Student: What surface does this 83-residue minibinder cover on its target, a terminase from a viral metagenome?
The target, possibly a single domain of that protein: MNAGHPDFYRMTEEENRLYSKKNKDYAQGGNPMGNFMRVGNILSNYPGLNLKSPTVVALVYMMKQLDSALWMLSNKYEGEVENIDTRLQDVSIYAKLARILHNMEVPKVEEPLESQWILPGALDKAC
The starting binder: MSKSQYKVFLILYMIIIKFVPDDKWADLIDKVEEIFDDNPDASLSELIKKVIELVEKYGGDYMSEENKKEFIKLLKELLKKFQ

A model of the two together, with the target as the first chain:
Amino acid sequence: MNAGHPDFYRMTEEENRLYSKKNKDYAQGGNPMGNFMRVGNILSNYPGLNLKSPTVVALVYMMKQLDSALWMLSNKYEGEVENIDTRLQDVSIYAKLARILHNMEVPKVEEPLESQWILPGALDKAC
Amino acid sequence: MSKSQYKVFLILYMIIIKFVPDDKWADLIDKVEEIFDDNPDASLSELIKKVIELVEKYGGDYMSEENKKEFIKLLKELLKKFQ
């Protein structure tokens, strides 16, 4: 059966819409460099991060949205309330994406063929 | 990499993943990391200038011209913080 799972198609559509939405969020109501500097300061506490890990990338995107929400709250909601809600929506989406990406690294317990290529370096013997 | 260099590197990393497609940003990260690794005694402003030169010269291999212009604009803003 080659119909594909409907969630994959739905997830692809949501990712496309998220990507387009991200491009429109640029510089909303604040200095984008400030956001980068505050998040960069926080991330500098974790020098062992694999910055190429898709899980880490998703978490970095999440932190940028959370910082934007905190910045707006810190400035007494002089901006739009919908804008803070949108940032928090994005935080939720990226957290879910990070969970998905992280779980893709963990092989299923009773997985038949795929488990034989499970983790990098686990091909030989014991995990 | 010093702690201050790492913070600047993380800012550059965040700009890169924002503007560069999923299949290309890791290579650009490697090139930027190489600039930092090859210049351990350079000032932060010197490192940022080298990244600007890299993106001006080769950015078209990684991103659209529209994104390249915005990328460079942010890099120049970052540079001003350290001059």
């Amino acid at each position: 059966m080659n119909a594909g799972h409907p969630d994959f198609y739905r997830m692809t559509e949501e990712e496309n819409r998220l990507y387009s939405k991200k491009n429109k969020d640029y510089a909303q109501g604040g200095n984008p460099m400030g956001n980068f500097m505050r998040v960069g300061n926080i991330l500098s506490n974790y020098p062992g991060l694999n910055l190429k890990s898709p899980t880490v990338v998703a978490l970095v995107y999440m932190m940028k949205q959370l910082d934007s929400a905190l910045w707006m709250l810190s400035n007494k909601y002089e901006g739009e309330v919908e804008n803070i809600d949108t940032r928090l929506q994005d935080v939720s989406i990226y957290a879910k994406l990070a969970r998905i990406l992280h779980n893709m690294e963990v092989p299923k317990v009773e997985e038949p063929l795929e488990s034989q290529w499970i983790l990098p370096g686990a091909l030989d013997k014991a995990c | 990499m010093s702690k201050s260099q790492y913070k600047v590197f993380l800012i550059l990393y965040m700009i890169i993943i924002k503007f560069v497609p999923d299949d290309k940003w890791a290579d650009l990260i490697d090139k930027v990391e190489e600039i930092f690794d090859d210049n351990p005694d350079a000032s932060l402003s010197e490192l940022i200038k080298k990244v600007i030169e890299l993106v001006e010269k080769y950015g078209g291999d990684y991103m659209s011209e529209e994104n390249k212009k915005e990328f460079i604009k942010l890099l120049k803003e970052l540079l001003k913080k350290f001059q």

Tutor: It covers a largely helical, hydrophobic patch that includes target Met33, Phe36, Leu43, Leu51 and Val60, with Asn41, Lys52 and Lys64 offering polar groups. The binder's first helix makes most of the contacts, helped by its second and fourth. All structures and outcomes here are computed, and none is measured.

Student: What happens with Y6E and L10S, both in the first helix?

Tutor: Predicted affinity is lower. Binder Tyr6 rests against target Ser44 and Pro47, which glutamate only grazes. Binder Leu10 covers target Leu43, Ser44 and Leu51, whereas serine meets just Gly40. Binder Lys18 also ends up near the like-charged target Lys64. Lost hydrophobic cover may matter, but the two edits cannot be separated.

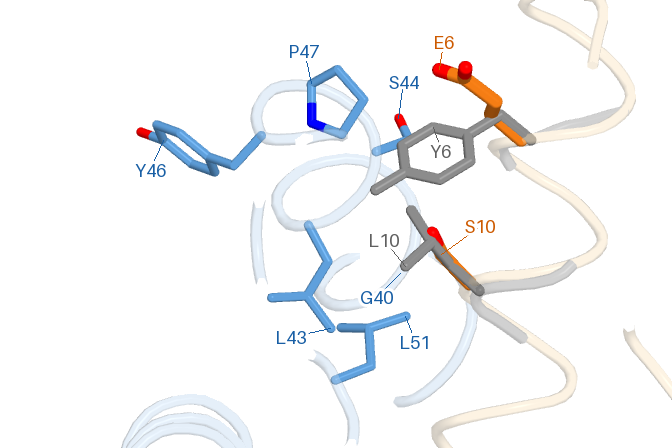
L10S and Y6E near target Gly40, Leu43, Ser44 and Pro47, with old side chains gray, new ones orange and target residues blue. Each close-up shows one of several predicted models, with close polar atoms joined by dashes; only those that persist from model to model count as bonds in the text.

Student: And Y13K on its own?

Tutor: Binding is predicted to weaken greatly, and the model cannot place the binder reliably. Binder Tyr13 lies against target Leu51 and Val60 and hydrogen-bonds to the Leu51 backbone. Lysine replaces that ring with a flexible, charged chain, probably a poor match for such nonpolar neighbors.

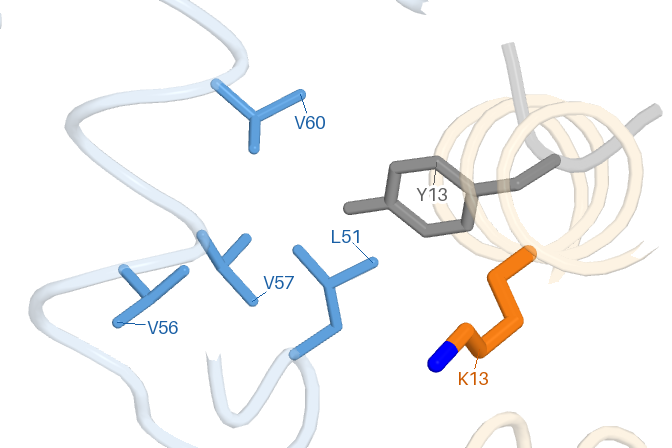
Y13K beside target Leu51, Val57 and Val60.

Student: How about Y6I with I15Y?

Tutor: The calculation strongly disfavors the pair and finds no dependable binding arrangement. Binder position 6 gives up the ring that meets target Ser44 and Pro47, while position 15 gains a bulky, hydroxyl-bearing one where isoleucine touches target Phe36. Either change of shape could be responsible.

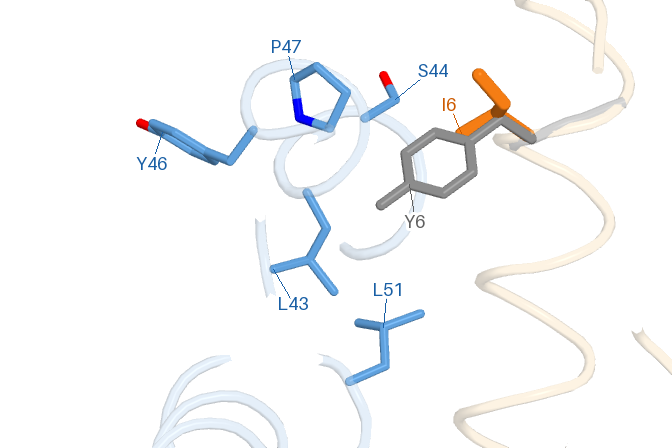
Y6I near target Ser44 and Pro47, with the mutant laid onto the earlier design's pose.

Student: What do K7L and L10E do?

Tutor: This mutant is much less likely to bind, by the model, and its position on the target is uncertain. Leucine cannot make the side-chain hydrogen bond of binder Lys7 to target Asn41. Glutamate at binder position 10 would bring a charge toward target Leu43 and Leu51, where shedding its water could be costly.

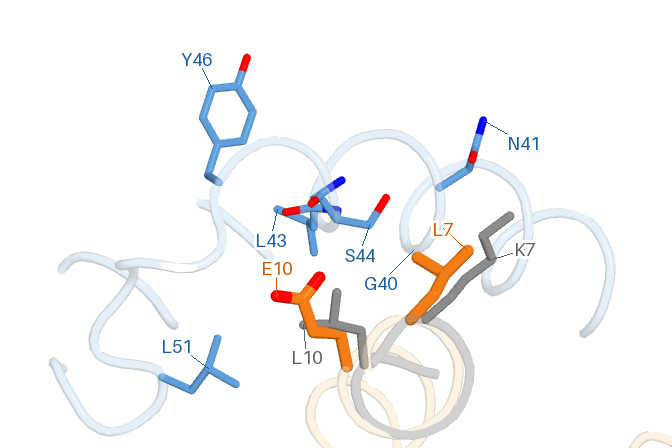
L10E and K7L near target Asn41, Leu43 and Leu51, with the mutant superimposed on the earlier pose.

Student: Suppose Y13A comes with M14Q.

Tutor: The pair is predicted to be tolerated, with little net change, so the starting design remains the current lead. Binder Ala13 hardly reaches target Leu51 and loses tyrosine's hydrogen bond. Binder Met14 lies among target Phe36, Val39, Leu43, Val60 and Lys64; glutamine keeps the first two and hydrogen-bonds to the Phe36 backbone and Lys64. The binder shifts, and gains and losses may cancel.

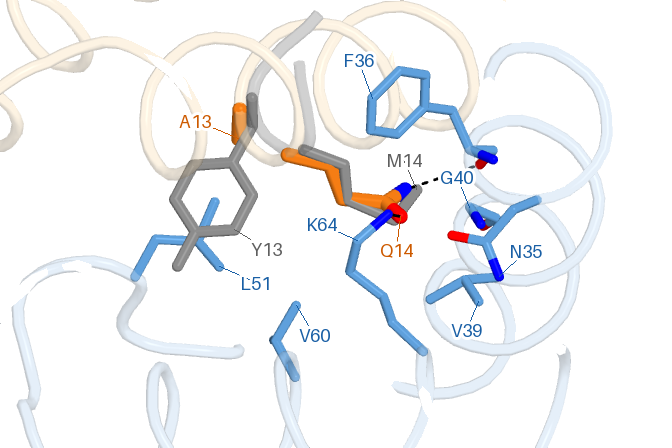
M14Q and Y13A among target Phe36, Val39, Leu51 and Lys64.

Student: What about larger aromatics, I15F and F19W?

Tutor: Predicted affinity is about unchanged, and neither edit is kept. Binder Phe15 adds target Met33 to the existing Phe36 contact, and binder Trp19 leans on target Tyr26, which phenylalanine only brushes. However, binder Leu74 loses target Met33, so the added bulk may simply trade one contact for another.

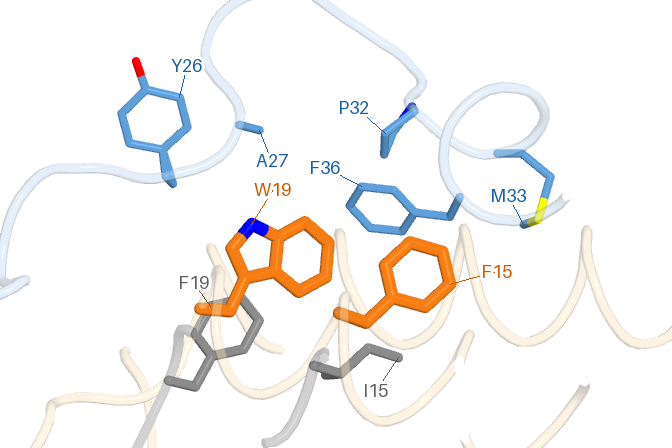
I15F and F19W near target Tyr26, Met33 and Phe36.

Student: How do F9W and E77A fare?

Tutor: They are disfavored by the calculation. Binder position 9 touches target Leu51 with either ring. In the fourth helix, binder Glu77 hydrogen-bonds to target Asn31 and lies against Met33, while alanine loses the bond and most of that contact. This is the visible loss, though tryptophan may contribute too.

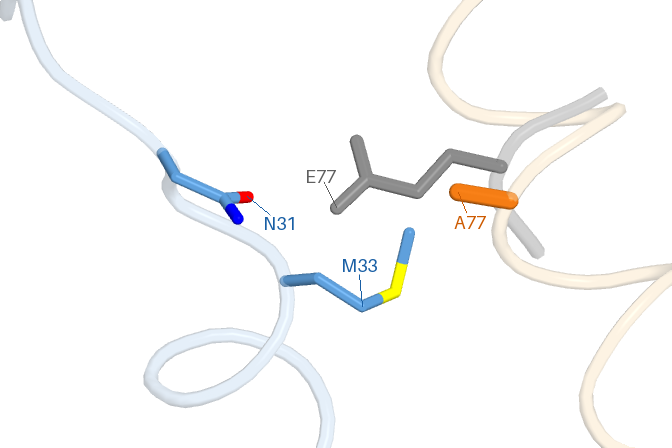
E77A beside target Asn31 and Met33.

Student: Take K3R with L10A, in the first helix.

Tutor: Predicted affinity is higher, and this mutant becomes the current lead. Binder Lys3 skims target Ser44, and arginine finds no consistent partner. Binder Ala10 sits against target Gly40 and Ser44, giving up Leu43 and Leu51, and binder Tyr13 picks up Leu43. A small side chain may let the helix approach the glycine closely. Yet binder Phe9, Ile11 and Ile17 each lose a contact, so the gain is only partly explained.

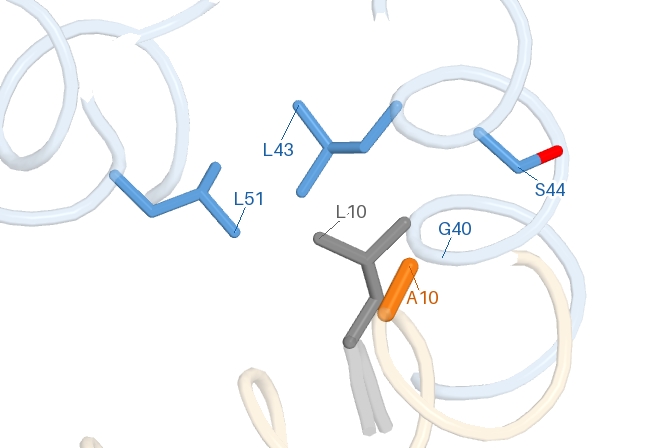
L10A facing target Gly40, Leu43, Ser44 and Leu51.

Student: On that background, what does L78V do in the fourth helix?

Tutor: It is predicted to be severely damaging. Leucine and valine both touch target Met33, and binder Ile11 and Phe82 even gain target Gly40 and Met37, respectively. The contacts do not explain the drop. Valine is shorter and branches next to the backbone, so it may suit the binder's own helix less well.

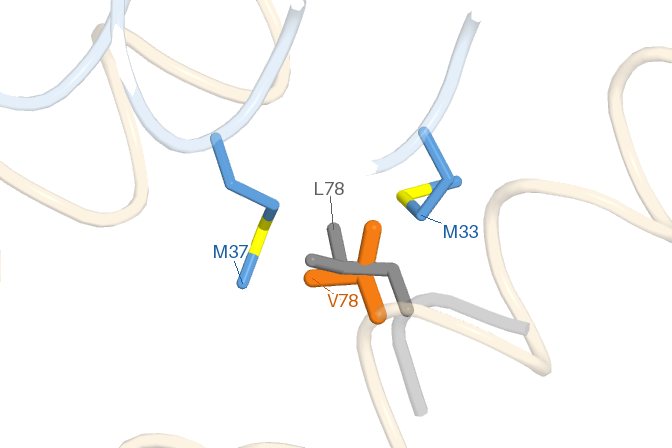
L78V near target Met33 and Met37.

Student: And Y13E together with M14V?

Tutor: The model makes this mutant less likely to bind than the current lead. Binder Glu13 keeps target Leu51 but loses tyrosine's hydrogen bond and its contacts with Leu43 and Val60. Binder Val14 retains methionine's target partners, Phe36, Val39, Val60 and Lys64. That points toward the missing ring, without isolating it.

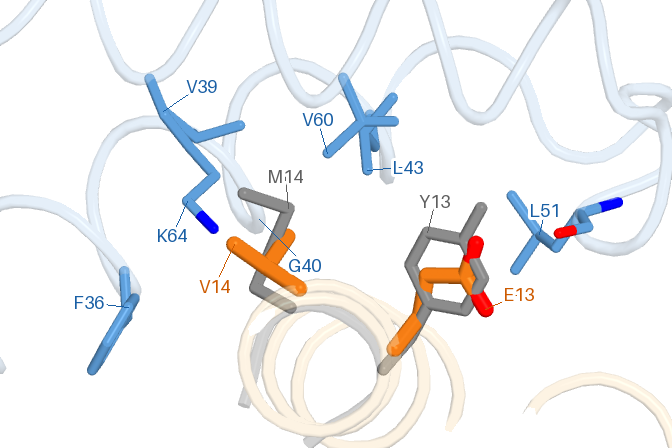
M14V and Y13E among target Phe36, Leu43, Leu51 and Val60.

Student: What is the result of M14R alone?

Tutor: Predicted affinity is far lower, with no trustworthy placement of the binder. Binder Met14 fits among target Phe36, Val39, Val60 and Lys64. Arginine is probably too long for that space, and it would bring a positive charge close to the lysine.

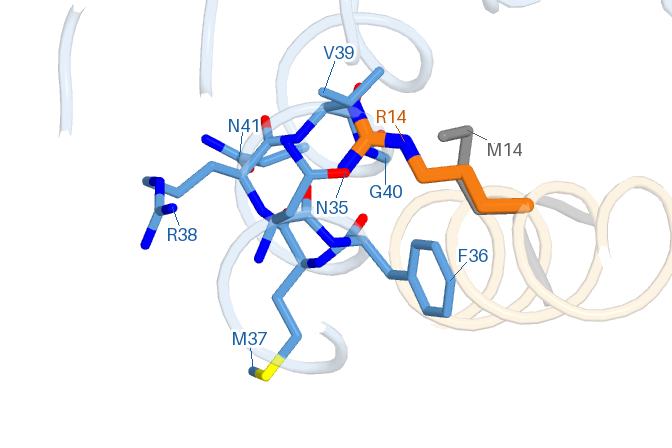
M14R near target Phe36, Val39 and Gly40, with the mutant overlaid on the earlier pose.

Student: How does the model treat I17M with D30E?

Tutor: It strongly disfavors them. Binder Met17 settles against target Val60 and Tyr61, which isoleucine scarcely reaches. In the second helix, binder Glu30 preserves aspartate's salt bridge to target Lys52, but binder Trp25 and Ala26 lose that lysine, and binder Ala10 loses target Ser44. The longer side chains may disturb the surrounding fit.

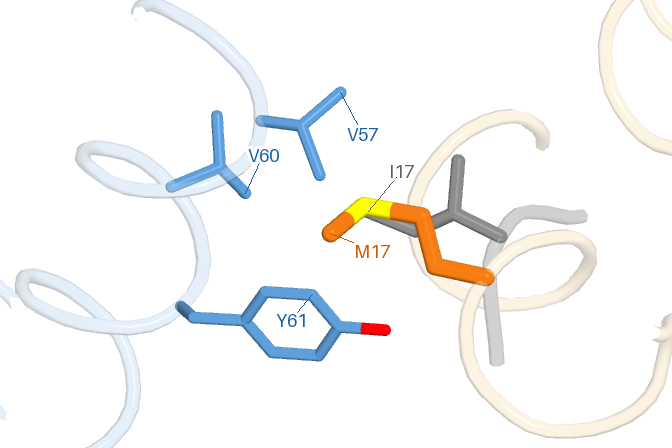
I17M beside target Val57, Val60 and Tyr61.

Student: What if two side chains shrink, with I17V and L74A?

Tutor: That is predicted to weaken binding. Binder Val17 makes firmer contact with target Tyr61 than isoleucine does. In the current lead, though, binder Leu74 spans target Pro32, Met33 and Phe36, and alanine leaves only a faint touch on Met33. Uncovering that hydrophobic patch is a plausible cost, although valine may share the blame.

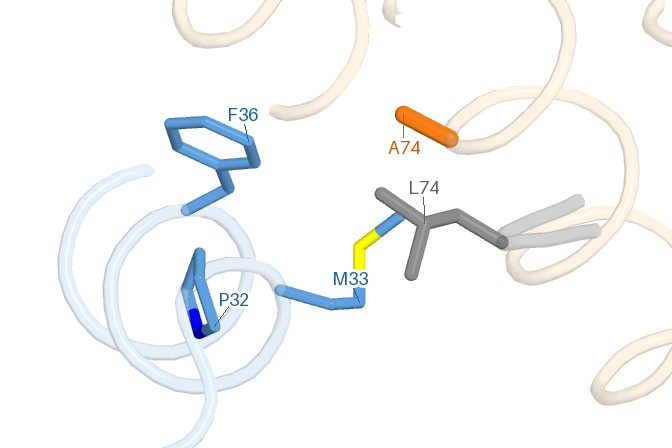
L74A facing target Pro32, Met33 and Phe36.

Student: And D30Q with L78I?

Tutor: By the model, binding becomes far less likely, and no convincing complex emerges. Neutral glutamine cannot form the salt bridge between binder Asp30 and target Lys52. Isoleucine at binder position 78, facing target Met33, branches as valine does and may share its difficulty. Either edit could account for this.

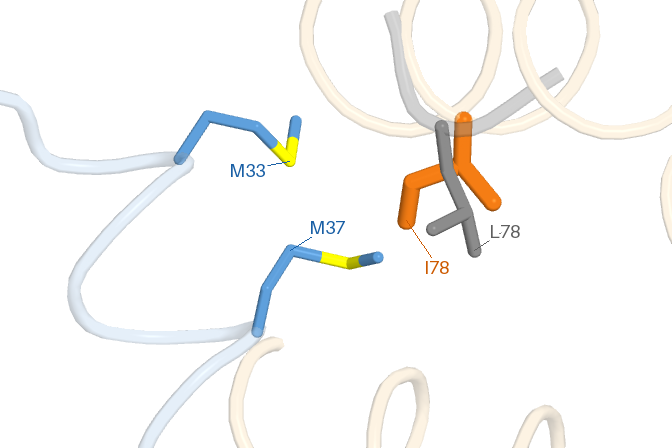
L78I near target Met33 and Met37.

Student: What does M14Q do by itself?

Tutor: It is predicted to be advantageous and is carried into the current lead. Binder Gln14 gives up methionine's contact with target Val60, stays against Phe36 and Val39, and hydrogen-bonds to the Phe36 backbone and Lys64. The binder shifts, and its Phe9 and Ile11 regain target Leu51 and Phe36. A neutral amide of roughly methionine's length seems to satisfy polar groups here without arginine's bulk or charge.

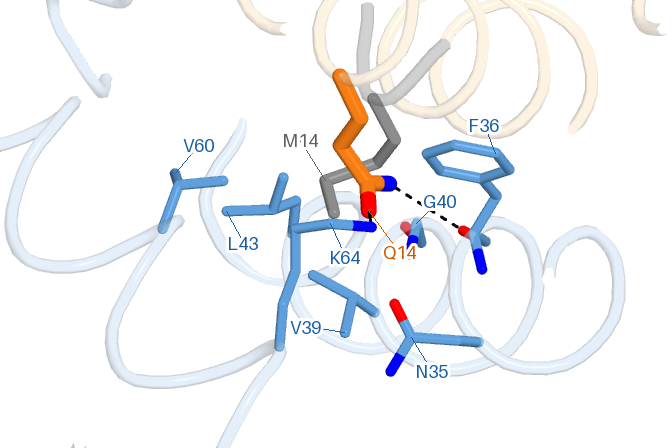
M14Q among target Phe36, Val39, Val60 and Lys64.

Student: From there, what about I11V and I17L?

Tutor: The calculation favors them, and both join the current lead. Binder Val11 keeps isoleucine's contacts with target Phe36 and Met37. Binder Leu17 meets target Val57, replacing a contact and a backbone hydrogen bond with Tyr61. Binder Tyr6 and Tyr13 gain target Leu43, and binder Lys7 hydrogen-bonds to target Asn41. The helix may sit better overall, but neither edit can be credited alone.

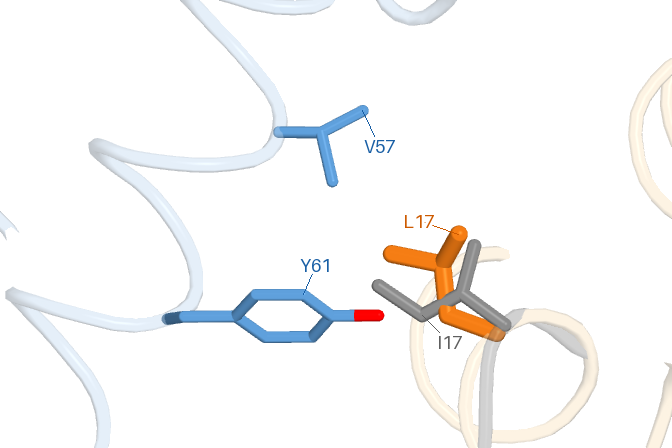
I17L near target Val57 and Tyr61, with the old binder laid onto the new pose.

Student: What comes of R3H with L17V?

Tutor: Predicted affinity is much lower. In the current lead, binder Arg3 now hydrogen-bonds to target Ser44 and Asn45, whereas the shorter histidine merely touches Ser44. Binder Val17 leaves target Val57 for Tyr61, restoring the backbone hydrogen bond, and the binder shifts. Losing arginine's bonds, leucine's contact or both could explain the fall.

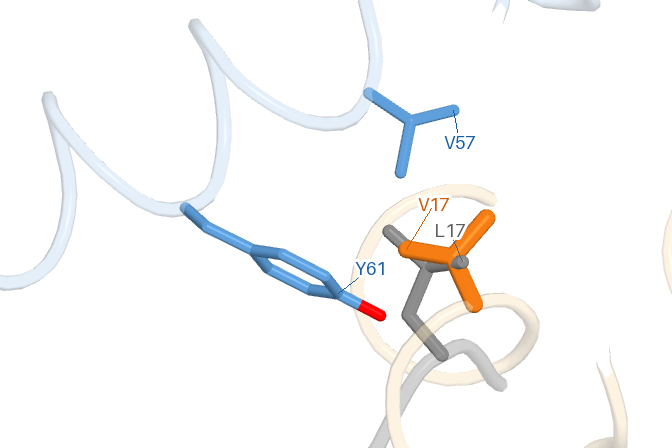
L17V beside target Val57 and Tyr61.

Student: Which design is best overall?

Tutor: The one carrying K3R, L10A, I11V, M14Q and I17L. Its interface is modelled with confidence, and it is strongly favored over the starting binder.
Its sequence: MSRSQYKVFAVLYQIILKFVPDDKWADLIDKVEEIFDDNPDASLSELIKKVIELVEKYGGDYMSEENKKEFIKLLKELLKKFQ

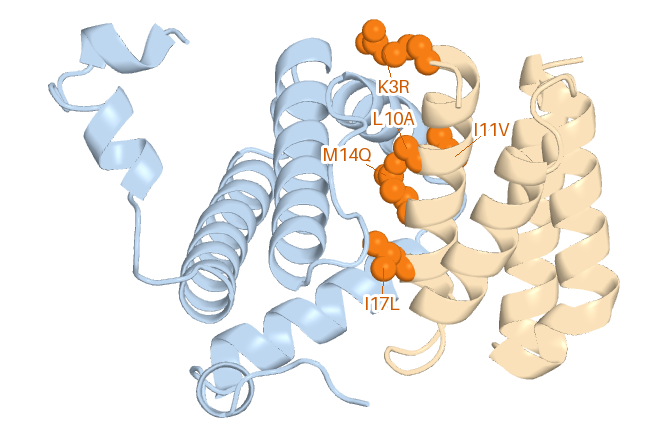
The whole final complex, with the target pale blue, the binder pale orange and side chains that differ from the start as orange spheres.

Student: So what does this target want from a binder?

Tutor: The predictions favor a closely fitted first helix. At its center, binder Tyr13 supplies a ring for target Leu43, Leu51 and Val60 and a hydrogen bond to the Leu51 backbone, while binder Gln14 supplies a neutral amide for the target's Phe36 backbone and Lys64. Binder Tyr6 covers target Pro47, and binder Arg3 and Lys7 offer long hydrogen-bond donors to target Ser44, Asn45 and Asn41. Small Ala10 opposite target Gly40, Val11 against Phe36 and Met37, and Leu17 against Val57 complete the fit, though each is favored only as part of a pair.

On the flanks, the predictions favor keeping binder Asp30 paired with target Lys52, and binder Leu74 and Leu78 over target Met33. They argue against lysine at binder position 13, arginine at 14 and valine at 78, and less directly against glutamate at 10 or 13. Extra bulk at 15 and 19 brings no predicted gain, so matching shape and polarity appears to count for more than adding contacts.